The target is the S1 motif domain of small ribosomal subunit protein bS1 from Rickettsia typhi.

Target sequence: GEFVDGTIFGRVKGGFTVDLSGVVAFLPGSQVDVRPIKDPTSIMNIKQPFKILSMDKKLGNIVVSRR

Starting antibody Fv, numbered sequentially along each chain: VH: EVQLVESGGGLVQPGGSLRLSCAASGFTFTVYYMNWVRQAPGKGLEWVGEIRTKLKSYTTHYAESVKGRFTISRDDSKNSLYLQMNSLKTEDTAVYYCARYEYVFVRGYLRLGPFDPWGQGTTVTVSS VL: DIVMTQTPLSLSVTPGQPASISCKSSQSLLDSYGFTSLNWVLQKPGQSPQRLIYEVSNRFSGVPDRFSGSGSGTDFTLKISRVEAEDVGVYYCMQTRKLTTFGQGTKLEIK

All structures and effects described here come from computation, not from experiment.

True or false: heavy-chain Y103A and L110K with light-chain Y54Q would boost affinity? False; predicted affinity falls sharply. In the starting design, our first baseline, heavy-chain Tyr103 lies against target Phe9, Thr17 and Val24. Heavy-chain Leu110 meets target Val12, Thr17 and Phe26 and makes a backbone hydrogen bond to Asn61, while light-chain Tyr54 only grazes target Lys13. The variant cannot be placed reliably, plausibly because it removes a ring and adds a charge at a largely nonpolar surface.

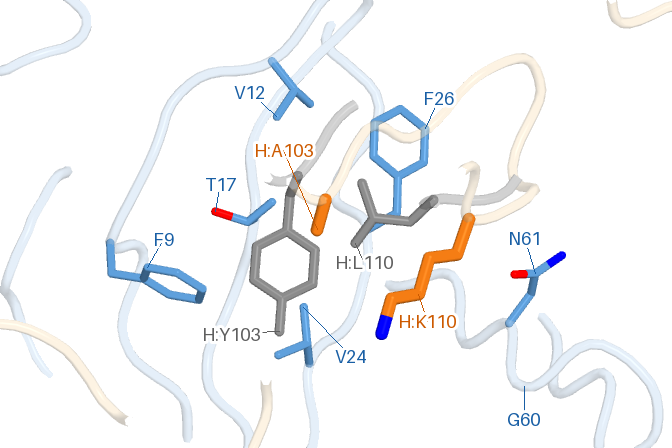
Heavy-chain L110K and Y103A near target Phe9, Val12 and Phe26, with old side chains gray, new ones orange and target residues blue. Dashes in these pictures mark polar contacts in a single prediction; only those that persist from model to model count as bonds in the text.

We need a binder at least as good as the baseline. Do heavy-chain Y32M and L110Y clear that bar? No, the prediction falls far short. Heavy-chain Tyr32 normally rests on target Phe9, but this variant has no dependable binding geometry. Losing that aromatic pairing could hurt, as could fitting a rigid ring into leucine's space.

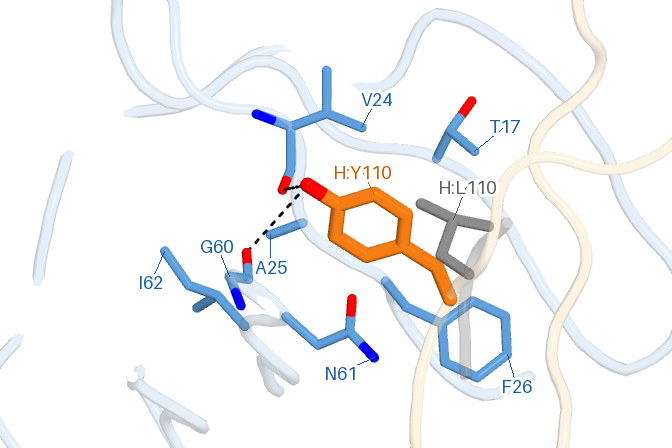
Heavy-chain L110Y near target Thr17, Phe26 and Asn61.

Gain, loss or no change from heavy-chain Y32F and L55I with light-chain L99G? A predicted gain, and all three enter the baseline. Heavy-chain Phe32 still meets target Phe9, so that contact needs no hydroxyl, and heavy-chain Ile55 takes over leucine's contact with target Val23. Light-chain position 99 has no lasting contact before or after. These contacts do not explain the improvement.

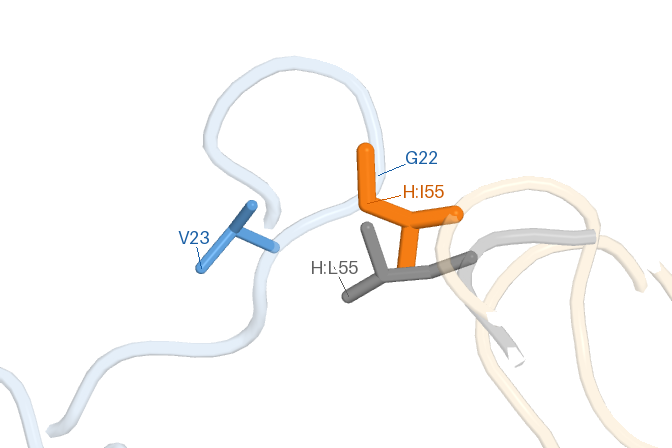
Heavy-chain L55I beside target Gly22 and Val23.

True or false: heavy-chain V31F and L110S would tighten binding? False; it is predicted to be much weaker. In the baseline, heavy-chain Val31 nestles among target Phe9, Asp19, Gly22 and Val24, while heavy-chain Leu110 covers target Val12, Thr17, Ala25 and Phe26. No trustworthy complex emerges for the variant. Phenylalanine may crowd the first site, and serine is probably too small and polar for the second.

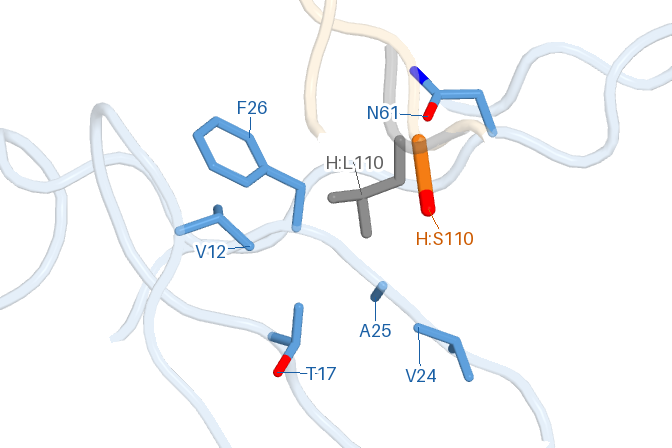
Heavy-chain L110S, overlaid on the baseline pose, near target Val12, Thr17 and Phe26.

Does a variant with heavy-chain F105K, Y109A and R111A at least match the baseline? No, its computed binding is weaker. Heavy-chain Lys105 keeps phenylalanine's contacts with target Val12 and Phe26, and position 111 of that chain has no steady partner either way. The clearest change is at heavy-chain 109, where tyrosine leans on target Leu59 and Asn61 but alanine scarcely reaches them. That lost packing is a likely cause, though the trial does not isolate it.

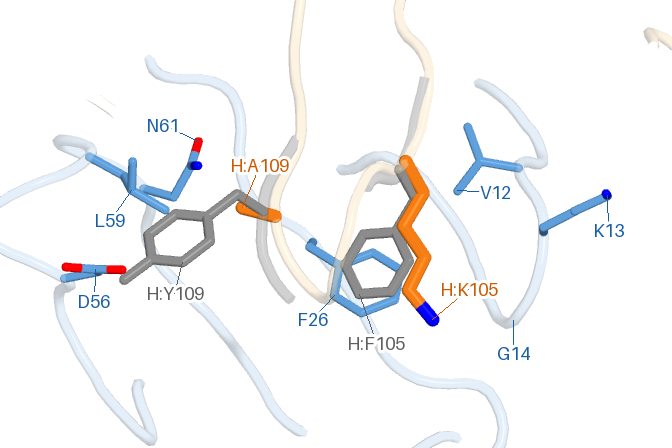
Heavy-chain F105K and Y109A near target Val12, Phe26, Leu59 and Asn61.

Gain, loss or no change from heavy-chain F105S and Y109R? A gain in predicted affinity, and both are carried forward. Heavy-chain Ser105 gives up target Phe26, keeps Val12 and adds a hydrogen bond to the backbone of Lys13. Heavy-chain Arg109 lets go of target Leu59 but, unlike alanine, is long enough to lie against Asn61. Satisfying a backbone group in a target loop may be worth more here than the lost aromatic packing.

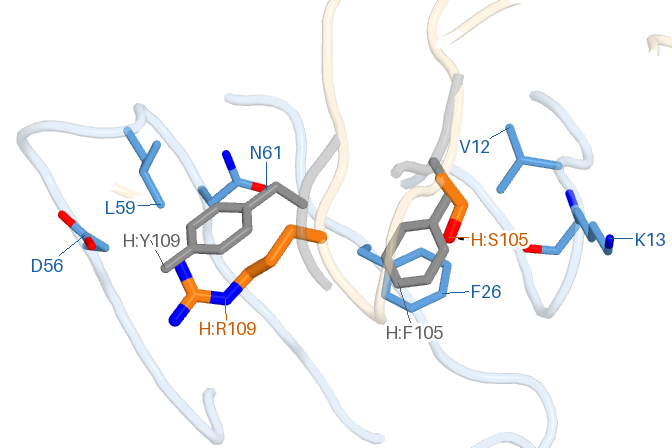
Heavy-chain Y109R and F105S near target Val12, Lys13 and Asn61.

True or false: heavy-chain T28L, F32V and L110Y would raise affinity? False; modelled affinity drops steeply. Heavy-chain Thr28 only brushes target Phe9 and Asp19, so it has little to lose. The other substitutions again take a ring away from target Phe9 and put one in place of the leucine beside target Thr17 and Phe26. Again the binder's placement is uncertain, which casts suspicion on that pair.

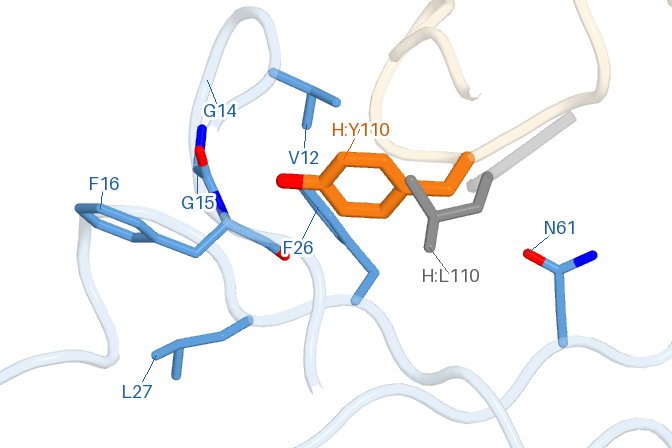
Heavy-chain L110Y, overlaid on the baseline pose, near target Val12, Phe26 and Asn61.

Can heavy-chain F32R and L110F with light-chain Y33D hold the baseline's level? No, predicted binding is far poorer. Two aromatic residues become charged: heavy-chain Phe32, next to target Phe9, and light-chain Tyr33, next to target Lys58 and Leu59. Aspartate might in principle pair with that lysine, but there is no reliable structure to show it. Phenylalanine keeps heavy-chain 110 hydrophobic, yet may have the wrong shape.

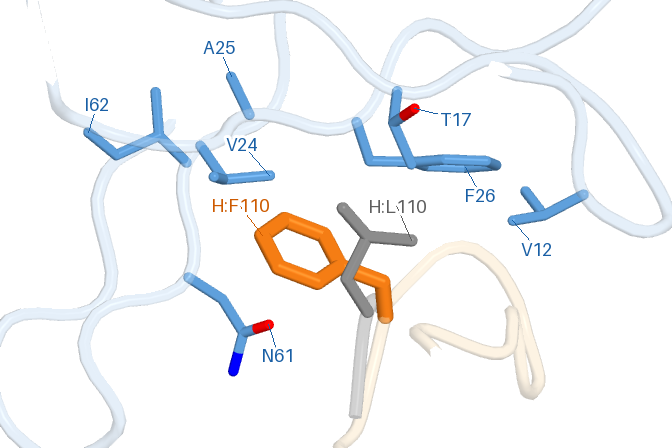
Heavy-chain L110F near target Val12, Thr17 and Phe26.

Gain, loss or no change from heavy-chain Y103R and S105Y with light-chain F35L? A large predicted loss. Heavy-chain Arg103 keeps target Val24 but loses Phe9. Heavy-chain Tyr105 reaches target Phe26 at the expense of the Lys13 hydrogen bond, and light-chain Leu35 loses a faint contact with target Leu59. The bond from heavy-chain Leu110 to target Asn61 also goes, so the damage may have several sources.

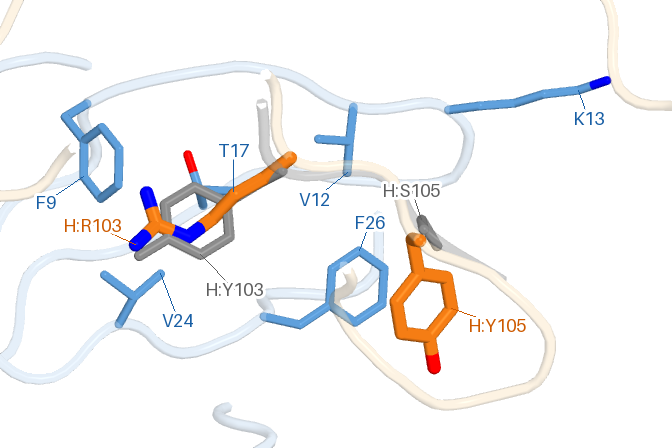
Heavy-chain S105Y and Y103R near target Phe9, Lys13, Val24 and Phe26.

True or false: heavy-chain F32T and Y103F would strengthen binding? False; computed affinity goes down. Heavy-chain Phe103 retains target Phe9 and Val24 and adds Thr17, while heavy-chain Thr28 and Ser105 pick up target Phe9 and Phe26, respectively. But heavy-chain Thr32 no longer holds target Phe9. The missing ring seems to outweigh the additions, although the hydroxyl removed from heavy-chain 103 could also matter.

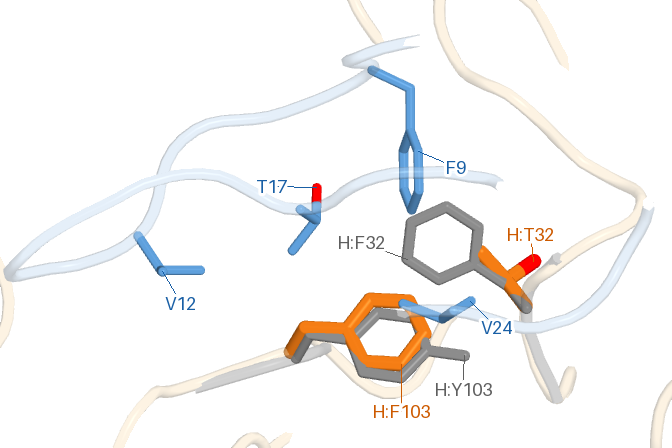
Heavy-chain Y103F and F32T near target Phe9, Thr17 and Val24.

Do heavy-chain F32R, I55L and L110I give a binder as good as the baseline? No, it is predicted to fall short. Heavy-chain Arg32 still touches target Phe9, but heavy-chain Leu55 keeps only target Val23, losing Gly22, and heavy-chain Val31 slips off target Val24. Heavy-chain Ile110 holds target Thr17 and Phe26 without the Ala25 contact or Asn61 bond. Even moving a side-chain branch may loosen the fit.

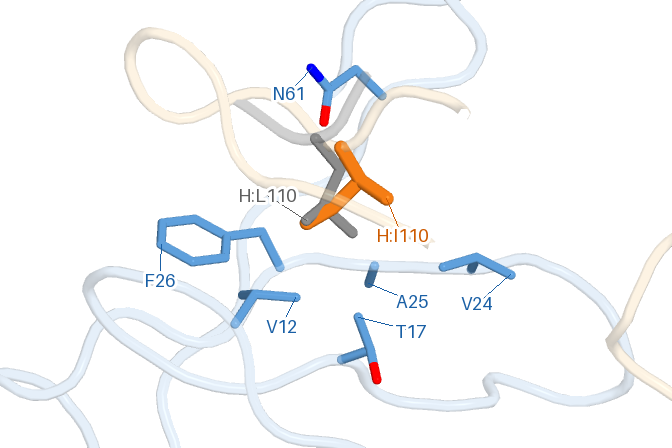
Heavy-chain L110I near target Thr17, Ala25, Phe26 and Asn61.

Gain, loss or no change from heavy-chain V31I, S105Y and R109L? A large loss in modelled affinity. Heavy-chain Ile31 keeps target Phe9 and Asp19 but loses Val24, and heavy-chain Tyr105 again trades the bond to target Lys13 for contact with Phe26. Heavy-chain Leu109 touches target Leu59 as well as Asn61. Elsewhere, heavy-chain Ile55 leaves target Val23 and heavy-chain Leu110 loses its hydrogen bond, suggesting that the added bulk shifts the interface.

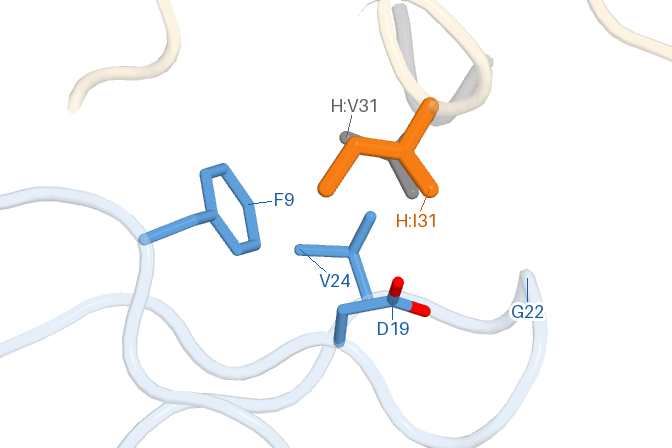
Heavy-chain V31I near target Phe9, Asp19 and Val24.

True or false: heavy-chain V31M, S105Q and R109L would boost affinity? True; predicted affinity rises, and this becomes the baseline. Heavy-chain Met31 keeps target Phe9, Asp19 and Val24 and adds Gly22. Heavy-chain Gln105 leaves target Val12 but both bonds to the Lys13 backbone and reaches Phe26. Heavy-chain Thr28 settles on target Phe9, while heavy-chain Leu110 gives up target Ala25.

Heavy-chain Leu109 rests on target Asn61, as arginine does. Because the previous trial shares this leucine, the gap between the two variants comes from heavy-chain 31, 105 or both. Flexible methionine and glutamine probably adapt where isoleucine and tyrosine cannot.

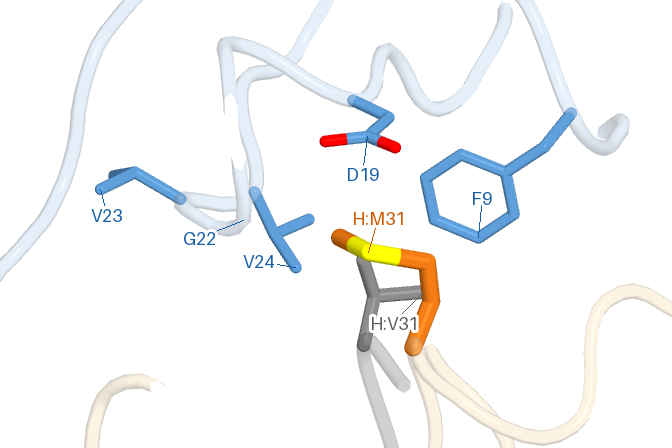
Heavy-chain V31M near target Phe9, Asp19, Gly22 and Val24.

Do heavy-chain Y103A, G108E and L110V clear the new bar? No, predicted binding misses it by a wide margin. With no credible placement for the variant, we can reason only from the baseline. Alanine and valine shorten the side chains that cover target Phe9, Val12, Thr17, Val24 and Phe26. Glutamate adds bulk and charge where heavy-chain Gly108 skims the nonpolar target residues Phe26 and Val63.

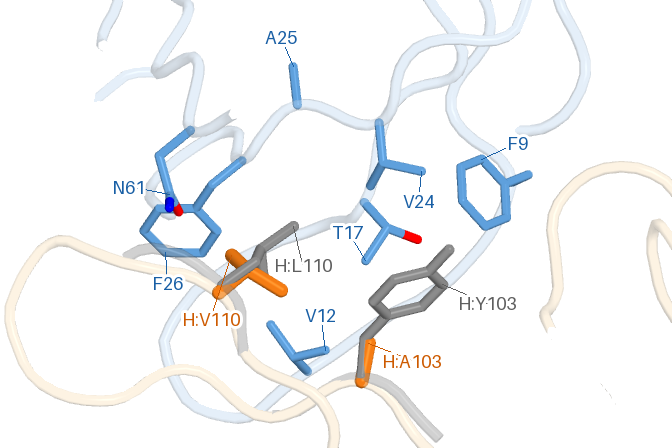
Heavy-chain L110V and Y103A, overlaid on the baseline pose, near target Phe9, Thr17 and Phe26.

Gain, loss or no change from heavy-chain I55Y and L109M with light-chain Y33Q? Essentially no predicted change, so the baseline stays. Heavy-chain Tyr55 preserves the contacts with target Gly22 and Val23, and heavy-chain Met109 the one with target Asn61. Light-chain Gln33 keeps target Leu59 but not Lys58, and heavy-chain Leu110 loses its backbone bond. These sites appear tolerant, unless opposing effects cancel.

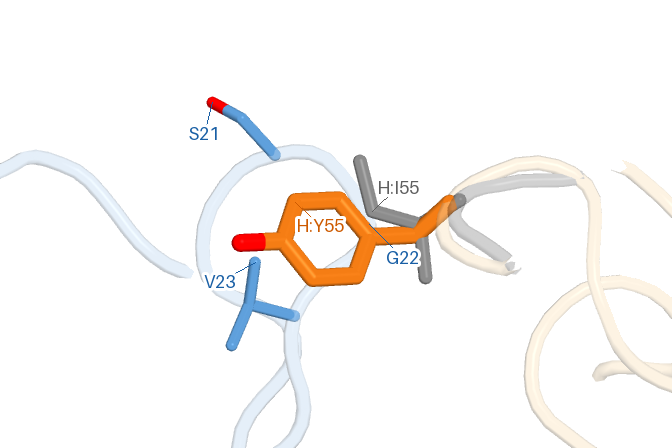
Heavy-chain I55Y beside target Ser21, Gly22 and Val23.

The best design overall comes from the thirteenth trial and carries heavy-chain V31M, Y32F, L55I, F105Q and Y109L with light-chain L99G. Its interface is modelled with confidence, and it is predicted to bind far better than the starting antibody.

Final sequence: VH: EVQLVESGGGLVQPGGSLRLSCAASGFTFTMFYMNWVRQAPGKGLEWVGEIRTKIKSYTTHYAESVKGRFTISRDDSKNSLYLQMNSLKTEDTAVYYCARYEYVQVRGLLRLGPFDPWGQGTTVTVSS VL: DIVMTQTPLSLSVTPGQPASISCKSSQSLLDSYGFTSLNWVLQKPGQSPQRLIYEVSNRFSGVPDRFSGSGSGTDFTLKISRVEAEDVGVYYCMQTRKGTTFGQGTKLEIK

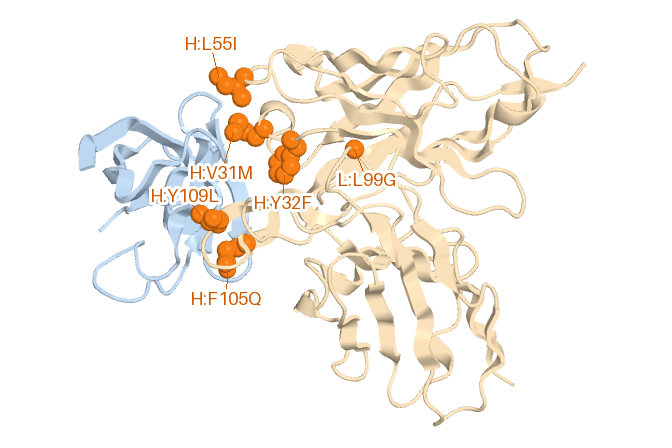
The final complex, with the target pale blue, the binder pale orange and side chains that differ from the start as orange spheres.

What, then, does this target want? The predictions favor close, mostly nonpolar packing across its strands. They favor leucine at heavy-chain 110, against target Val12, Thr17 and Phe26: every variant replacing it fares worse, though always alongside other substitutions. Its shape seems more important than its backbone bond to target Asn61, which can disappear without a net penalty. Around target Phe9, they favor aromatic rings at heavy-chain 32 and 103, with flexible methionine at 31.

At heavy-chain 105, the best designs have a polar side chain that bonds to the backbone of target Lys13. Heavy-chain 109 appears to accept varied side chains long enough to reach target Asn61, and heavy-chain 55 accepts isoleucine or tyrosine. The predictions argue against rings, charges or shorter side chains at heavy-chain 110, against removing the rings at 32 and 103, and, more tentatively, against tyrosine at 105 and isoleucine or phenylalanine at 31.